The target is ribosomal RNA small subunit methyltransferase D from Acidobacteriota.

Target sequence: MRIIAGRLKGRRLQQPPPGDLAIRPTSDRAREALFSILEARPRGAFVDLFAGTGAVGLEAWSRGFGPVICVERDPKAFALIQSNAQGTEVQALRADVRRLRKDAFGGVAVLFGDPPYAEAAASLEAVAPNLDAWMDPEGLLVWESAERGELPALPGWECFDQRRYGAACFHFCRRR

Starting minibinder, the first template: MTLEERRFAFLRRQYGEMTPADQAEYRRLLAEFEKGGEPSEEFKRELRALSFKVFVKDYNRRQ

This is the structural model for those sequences.
């Protein structure tokens, strides 16, 4: 897996040993498509709530987003993020997303969530109460699910676009 | 309370735990903020970056 564009273009990312971690890597195709969609957005704070190896957050930093935080609760995955982020300003936050409080973030330009597909709705429900406190008024929520399924209702938020890349579906939401 | 004010309140509480470099950055940003006027986009970016950095260090230390 490699960073596609920007100041880290071509950097190889370390992966977990086969079978060691239950991490679903975002494909190069899906990551390129995501950042093509994000191209027109202001380069502000980027938070990846289920960061795995840090690929999405590192791509964001490479393309000029900052500050970038990669959230991961698993200590082995957390260590992979730290290793992959060497020489960058990307920060790894060792946290369970469900335990983050309203004061964890503020002024987030892009919040990305790529939870296990079976937990996509429940994970979004867990973070929803924090969104108003975390997000910039013009901030973008990007949430992945397994298909063109529905996300739970997000009071105050509008999911205005969906993009499908293989088995993944990215949902794009903004404040109403 | 504005986002900038909340960030300074947080950073003030964390000052003793910061590195000397982060403390110097805090003091520089605070002095700029206390001059008054509308914060520039560069100032907002710098304050945001310091605030996130200090938060992440504090949170990870408590784990």
């Amino acid at each position: 897996m490699r960073i596609i564009a920007g100041r880290l273009k071509g950097r190889r990312l370390q992966q977990p040993p086969p079978g060691d971690l239950a991490i679903r890597p975002t494909s190069d195709r899906a990551r390129e498509a995501l950042f093509s969609i994000l191209e027109a957005r202001p380069r502000g704070a980027f938070v990846d709530l289920f960061a795995g190896t840090g690929a999405v957050g590192l791509e964001a930093w490479s393309r000029g987003f900052g500050p970038v935080i990669c959230v991961e609760r698993d200590p082995k995955a957390f260590a992979l993020i730290q290793s992959n982020a060497q020489g960058t300003e990307v920060q790894a936050l060792r946290a369970d997303v469900r335990r983050l409080r309203k004061d964890a973030f503020g002024g987030v330009a892009v919040l990305f969530g790529d939870p296990p597909y079976a937990e996509a709705a429940a994970s979004l429900e867990a973070v929803a109460p924090n969104l108003d406190a975390w997000m910039d008024p013009e901030g973008l929520l990007v949430w992945e699910s397994a298909e063109r399924g529905e996300l739970p209702a997000l009071p105050g938020w509008e999911c205005f676009d969906q993009r499908r890349y293989g088995a993944a579906c990215f949902h794009f939401c903004r404040r109403r | 309370m504005t986002l900038e004010e909340r960030r300074f309140a947080f950073l003030r509480r964390q000052y003793g735990e910061m590195t000397p470099a982060d403390q110097a950055e805090y003091r520089r940003l605070l002095a700029e903020f206390e001059k008054g006027g509308e914060p520039s986009e560069e100032f907002k970016r710098e304050l945001r970056a310091l605030s996130f950095k200090v938060f992440v260090k504090d949170y990870n230390r408590r784990q």

All structures and effects here were computed rather than measured, with each outcome drawn from a comparison of predicted interfaces.

## Variant 1: V56E + Y59M

With V56E + Y59M, the modelled interaction got much weaker. Both positions lay on binder helix 3, where V56 had rested against target I69, Q91 and L93, and Y59 against L93, A95 and L100. The variant could not be placed reliably. Burying a charge on this largely nonpolar surface and losing a ring could each be costly, but their effects were not separated.

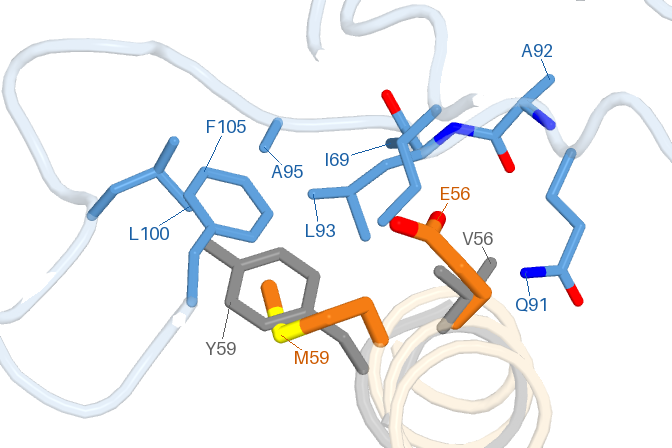
V56E + Y59M laid onto the template's pose, with old side chains in gray, new ones in orange and target residues, including I69, L93 and L100, in blue. In every panel, a dashed line is a polar contact in that particular model; the description keeps to bonds found in a majority of the models.

## Variant 2: Y59R

Y59R scored far below the template. The tyrosine had covered target L93, A95 and L100, and with arginine there was no dependable binding arrangement. A flexible, charged side chain is probably a poor substitute for a ring lying across two leucines and an alanine.

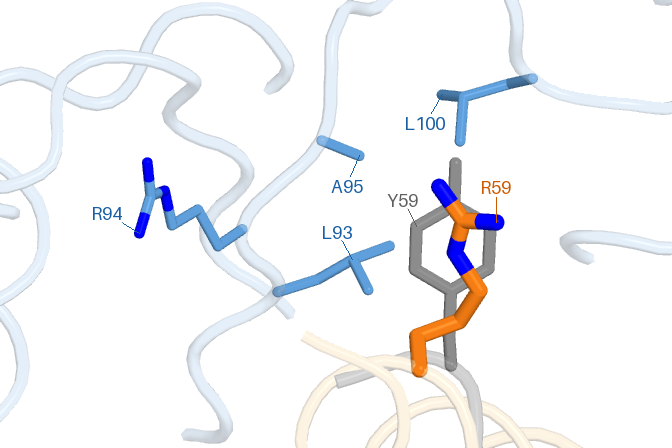
Y59R beside target L93, A95 and L100.

## Variant 3: R48Y + A49F

Computed binding went down sharply with R48Y + A49F. On helix 3, R48 had only grazed target A45, P67 and G107, and A49 had just reached P67. No trustworthy complex emerged for the variant. Two bulky rings may have crowded these target loops, although either one could have been responsible.

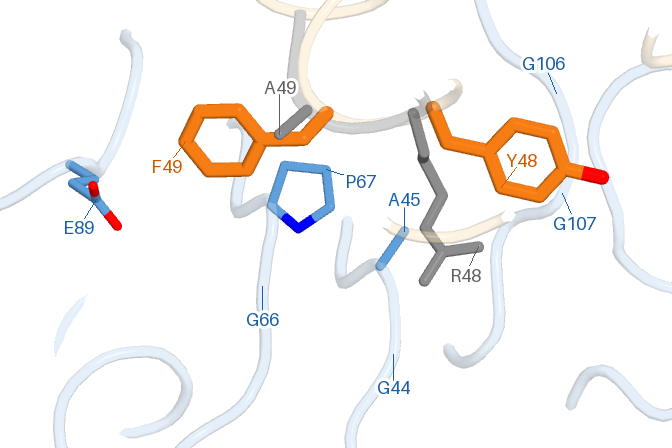
R48Y + A49F near target A45, P67 and G107.

## Variant 4: F52A + V56A

F52A + V56A was predicted to be very harmful. In the middle of helix 3, F52 had nestled among target A45, P67, I69 and F105, while V56 met I69, Q91 and L93. The double alanine variant had no convincing placement, presumably because two methyl groups left too much of that hydrophobic surface uncovered.

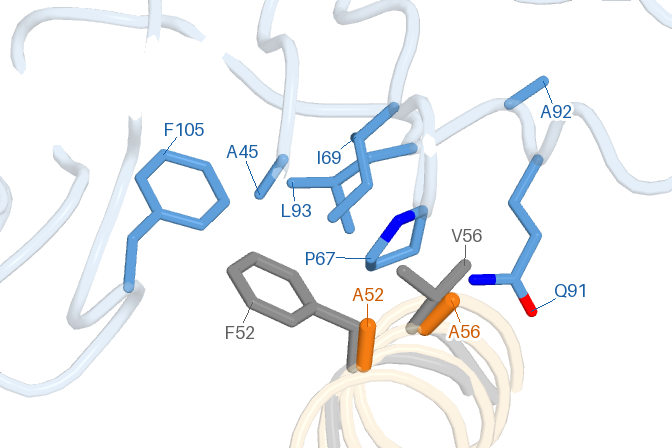
F52A + V56A laid onto the template's pose, with target P67, I69, L93 and F105.

## Variant 5: L3I

L3I was predicted to be harmless but no improvement, so the template stayed. L3, on helix 1, had leaned on target G106, which isoleucine only brushed. Swapping nonpolar side chains of equal size apparently mattered little here, despite the looser contact.

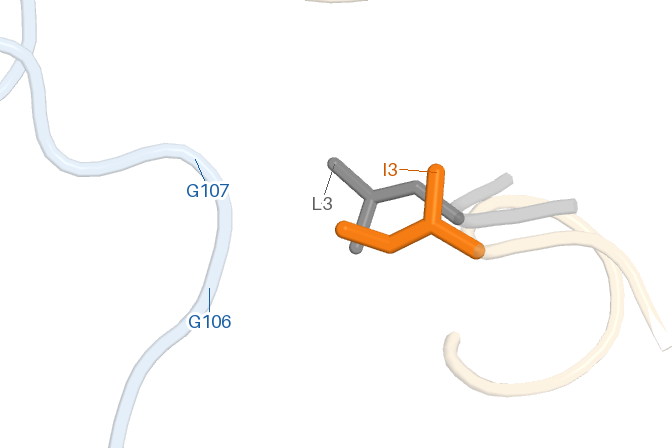
L3I next to target G106 and G107.

## Variant 6: R48N

The modelled interaction got stronger with R48N, and this variant became the template. Where arginine had skimmed target A45, P67 and G107, asparagine formed hydrogen bonds to the backbone of G106 and G107. Glycines leave their backbone accessible to polar partners, so the new bonds plausibly account for the gain.

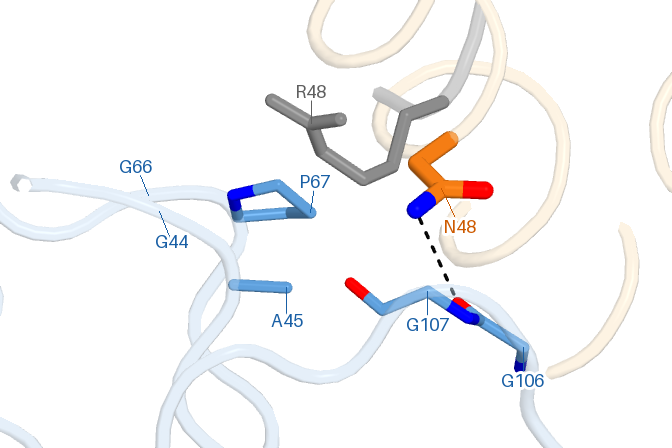
R48N with target A45, P67, G106 and G107.

## Variant 7: R45W

R45W scored far below the new template. R45, on helix 3, had made glancing contact with target R43, G44, G66 and P67. Tryptophan lay against G66 and P67 and hydrogen bonded to the G66 backbone, while binder R7 gained contact with target F105. These added contacts do not explain the drop.

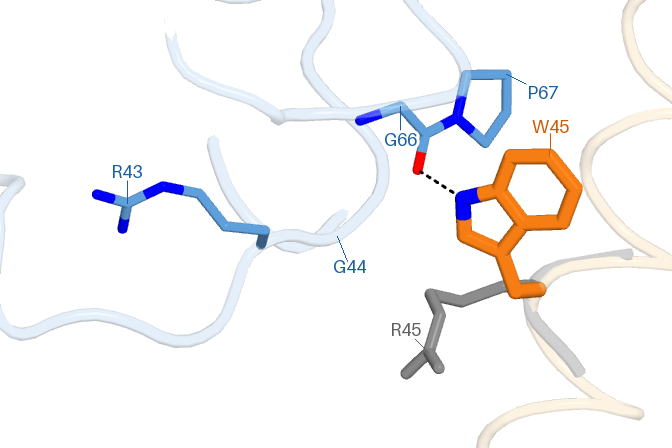
R45W alongside target R43, G44, G66 and P67.

## Variant 8: N60R

N60R sent computed binding steeply down. Near the end of helix 3, N60 had touched target F78 and hydrogen bonded to the backbone of strand residues A92 and R94. Arginine kept only the A92 bond. Binder V56 also lost target I69 and Q91, and binder R7 lost its bond to G106. A short amide can both donate and accept hydrogen bonds, which probably suits this strand better than a long side chain that only donates.

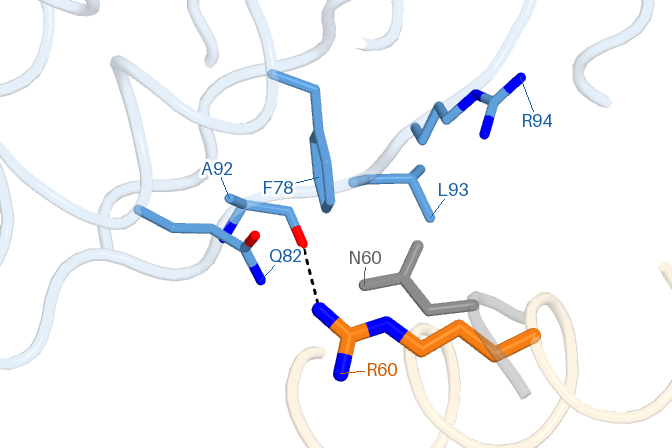
N60R by target F78, A92 and R94.

## Variant 9: R6I

R6I was predicted to be strongly harmful. On helix 1, R6 had been in marginal contact with target K102, D103, F105 and A133, and isoleucine made no consistent contact. An attraction to D103 may have been lost, but such faint contacts hardly explain so large an effect.

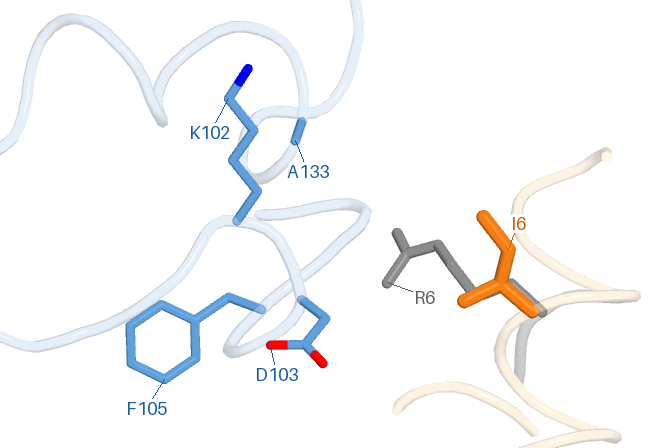
R6I with target K102, D103, F105 and A133.

## Variant 10: F52W

Computed binding went up with F52W, which was carried forward alongside N48. Tryptophan kept the phenylalanine's contacts with target A45, P67, I69 and F105 and added V47, V68 and V108. It probably fitted this nonpolar patch better than phenylalanine did. The gain came even though binder N48 lost both backbone hydrogen bonds and binder R45 now sat near the like charge of target R7.

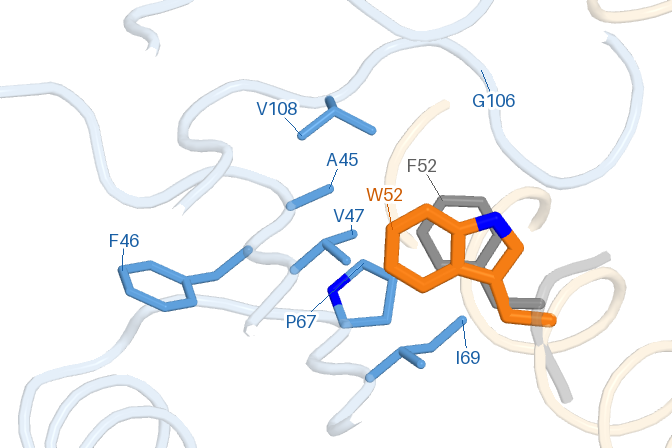
F52W among target A45, V47, P67, I69 and V108.

## Variant 11: W52F + Y59I

W52F + Y59I made the modelled interaction much weaker. Position 52 gave up target V47, V68 and V108, and I59 held L93 but no longer reached A95 or L100. Binder N48 regained its bond to G106, while R45 lost contacts with target G64 and G66 and moved clear of target R7. Undoing the previous gain presumably cost something, and the shorter side chain at 59 may have added to it.

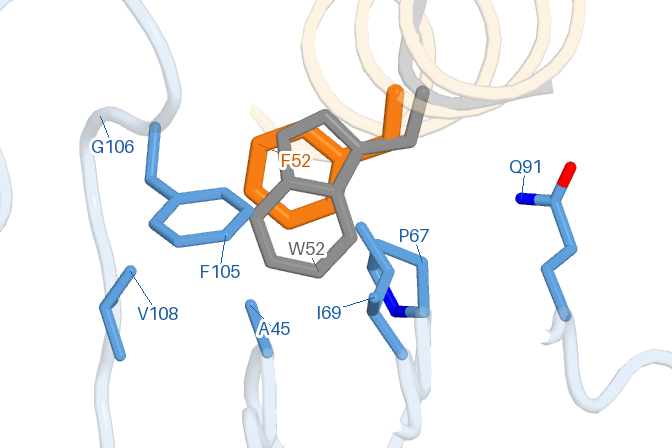
W52F with target P67, I69, F105 and V108.

## Variant 12: Y59F

Y59F scored far below the template. It removed only the hydroxyl from the ring that had covered target L93, A95 and L100, yet the binder could no longer be placed with confidence. This suggests that an aromatic ring alone is not enough here. No hydrogen bond was identified for the hydroxyl, so the contacts leave its role unexplained.

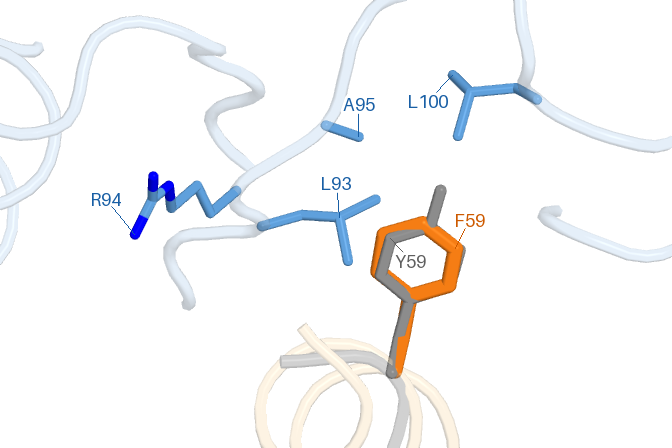
Y59F against target L93, A95 and L100.

## Variant 13: F55P

With F55P, computed binding went far down. F55 had reached from helix 3 to target L93 and A104, and the variant gave no reliable complex. Proline removes the aromatic ring and lacks the backbone NH that a helix needs, so it may have distorted the main binding helix as well.

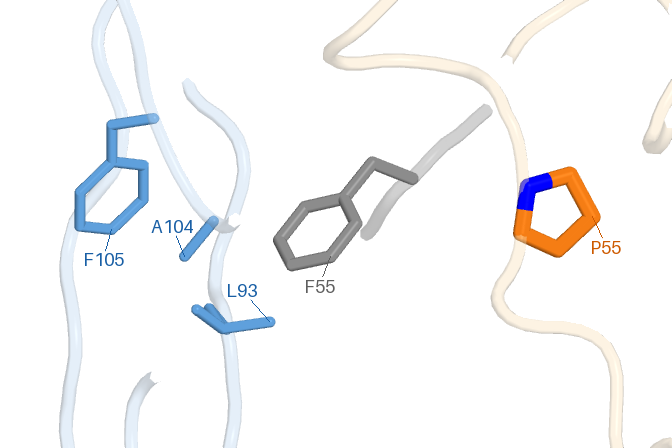
F55P laid onto the template's pose, near target L93, A104 and F105.

## Variant 14: R45Y + F55V

The pair R45Y + F55V was predicted to be very harmful. R45 had touched target G66 and bonded to the backbone of R43 and G64, despite the nearby charge of target R7. Tyrosine instead lay on G66 and P67 and hydrogen bonded to E89. V55 kept target A104 but lost L93.

Contacts shifted elsewhere too. Binder R7 traded target G106 for D103 and F105, binder F10 met D103, L3 left G106, and W52 lost V108. The binder may have settled differently, though neither mutation can be singled out.

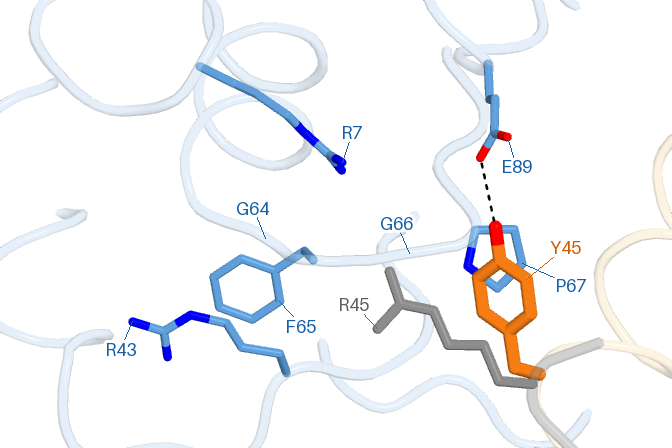
R45Y near target R7, R43, G64, G66, P67 and E89.

## Variant 15: Y59R

Y59R, now on the template carrying N48 and W52, made the modelled interaction far weaker again. Tyrosine's contacts with target L93, A95 and L100 gave way to an uncertain placement. The gains elsewhere on helix 3 apparently could not make up for losing this residue.

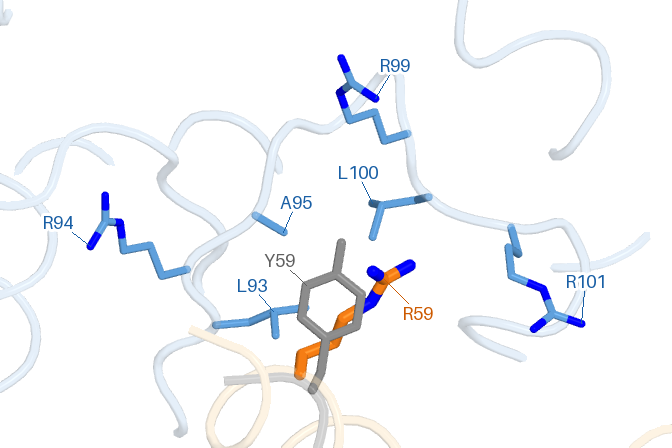
Y59R with target L93, A95, R99, L100 and R101.

## Variant 16: L3V

L3V scored below the template. Leucine had rested on target G106, whereas valine had no lasting contact with the target. Valine is one carbon smaller than leucine or the isoleucine tolerated earlier, so it may simply have fallen short of the loop.

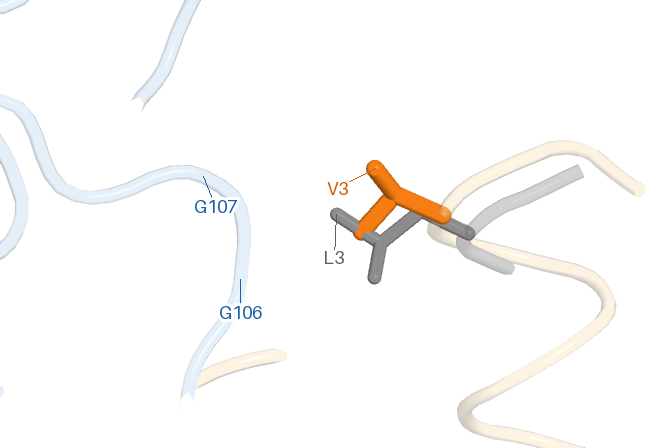
L3V beside target G106 and G107.

## Variant 17: W52M

Computed binding stayed about level with W52M, and the template kept tryptophan. Methionine retained only target I69 and F105, and binder L3 and R7 lost their contacts with G106. In exchange, binder N48 met G106, the K53 backbone hydrogen bonded to target Q91, and R45 was no longer close to target R7. A flexible nonpolar side chain may have allowed adjustments that offset its smaller footprint.

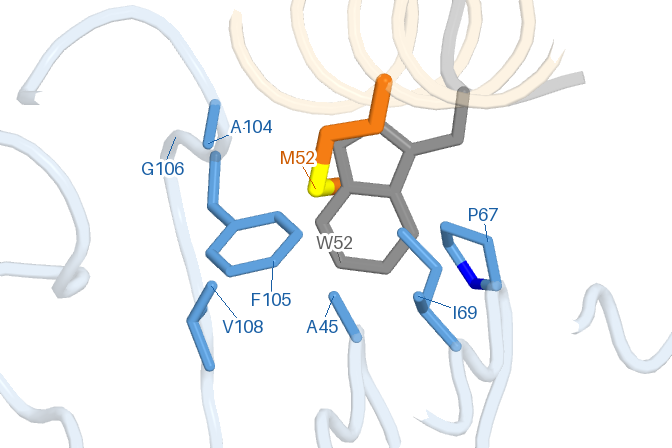
W52M among target A45, P67, I69, F105 and V108.

## Variant 18: R7E + N48R

R7E + N48R was predicted to be helpful, and both mutations entered the template. Binder R7 had bonded to the target G106 backbone, while E7 made no persistent contact. N48 had been resting on P67, and R48 kept that contact, leaned on G106 and bonded to the backbone of G106 and G107. Binder W52 lost target V68.

Arginine at 48 had done worse than asparagine in the starting design, so context evidently mattered. Removing binder R7 may have freed the loop for R48, or W52 may have changed its approach. Neither mutation was tested alone on this template.

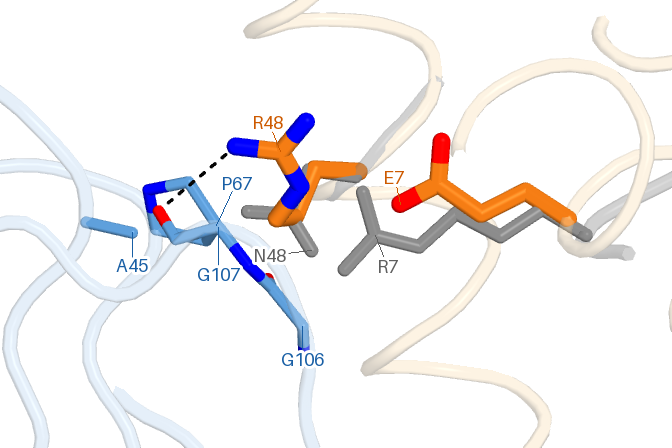
R7E + N48R with target A45, P67, G106 and G107.

## Variant 19: W52A + F55S

The modelled interaction got far weaker with W52A + F55S. W52 had covered target A45, V47, P67, I69, F105 and V108, and F55 had covered L93 and A104. Without the two rings, no credible complex was predicted, probably because so much of the hydrophobic centre of the interface went at once.

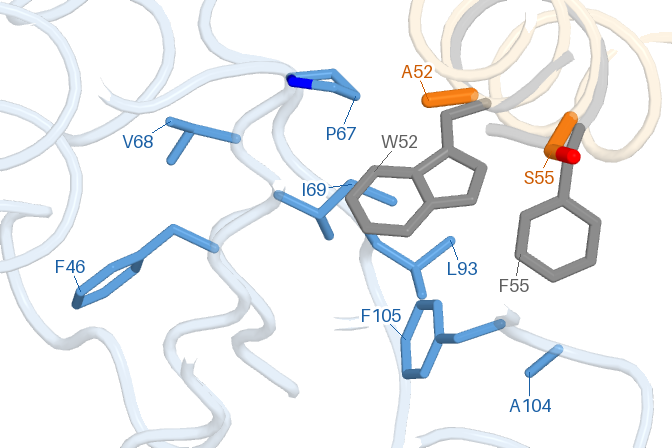
W52A + F55S laid onto the template's pose, with target P67, I69, L93, A104 and F105.

## The best design and what the predictions favor

Variant 18 was the best overall, with computed binding far above that of the start. It differed only by R7E + F52W, since position 48 had returned to arginine.

Final sequence: MTLEEREFAFLRRQYGEMTPADQAEYRRLLAEFEKGGEPSEEFKRELRALSWKVFVKDYNRRQ

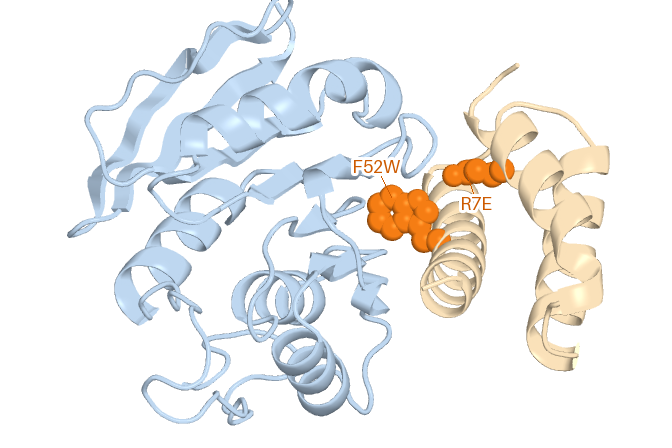
The whole final complex, with the target in pale blue, the binder in pale orange and the side chains changed by R7E + F52W as orange spheres.

The predictions favor a helix presenting a hydrophobic face, built from binder positions 52, 55, 56 and 59, to the target surface around I69, L93 and F105. Position 52 favors a sizeable nonpolar side chain, with tryptophan ahead of phenylalanine and methionine about equal to tryptophan. Position 59 favors tyrosine specifically. Phenylalanine at 55 and valine at 56 look worth keeping, although apart from F55P they were changed only alongside other mutations.

Around that face, the predictions favor polar side chains that reach the target's backbone: asparagine at 60 for A92 and R94, arginine at 45 for R43 and G64, and arginine at 48, in the company of binder E7 and W52, for G106 and G107. On helix 1, they favor leucine or isoleucine over valine at 3, and arginine at 6 despite its faint contacts.

They argue against shrinking several residues of the hydrophobic face together, putting charge or proline into it, replacing N60 with arginine, and adding bulky aromatics at 45 or at 48 and 49 together.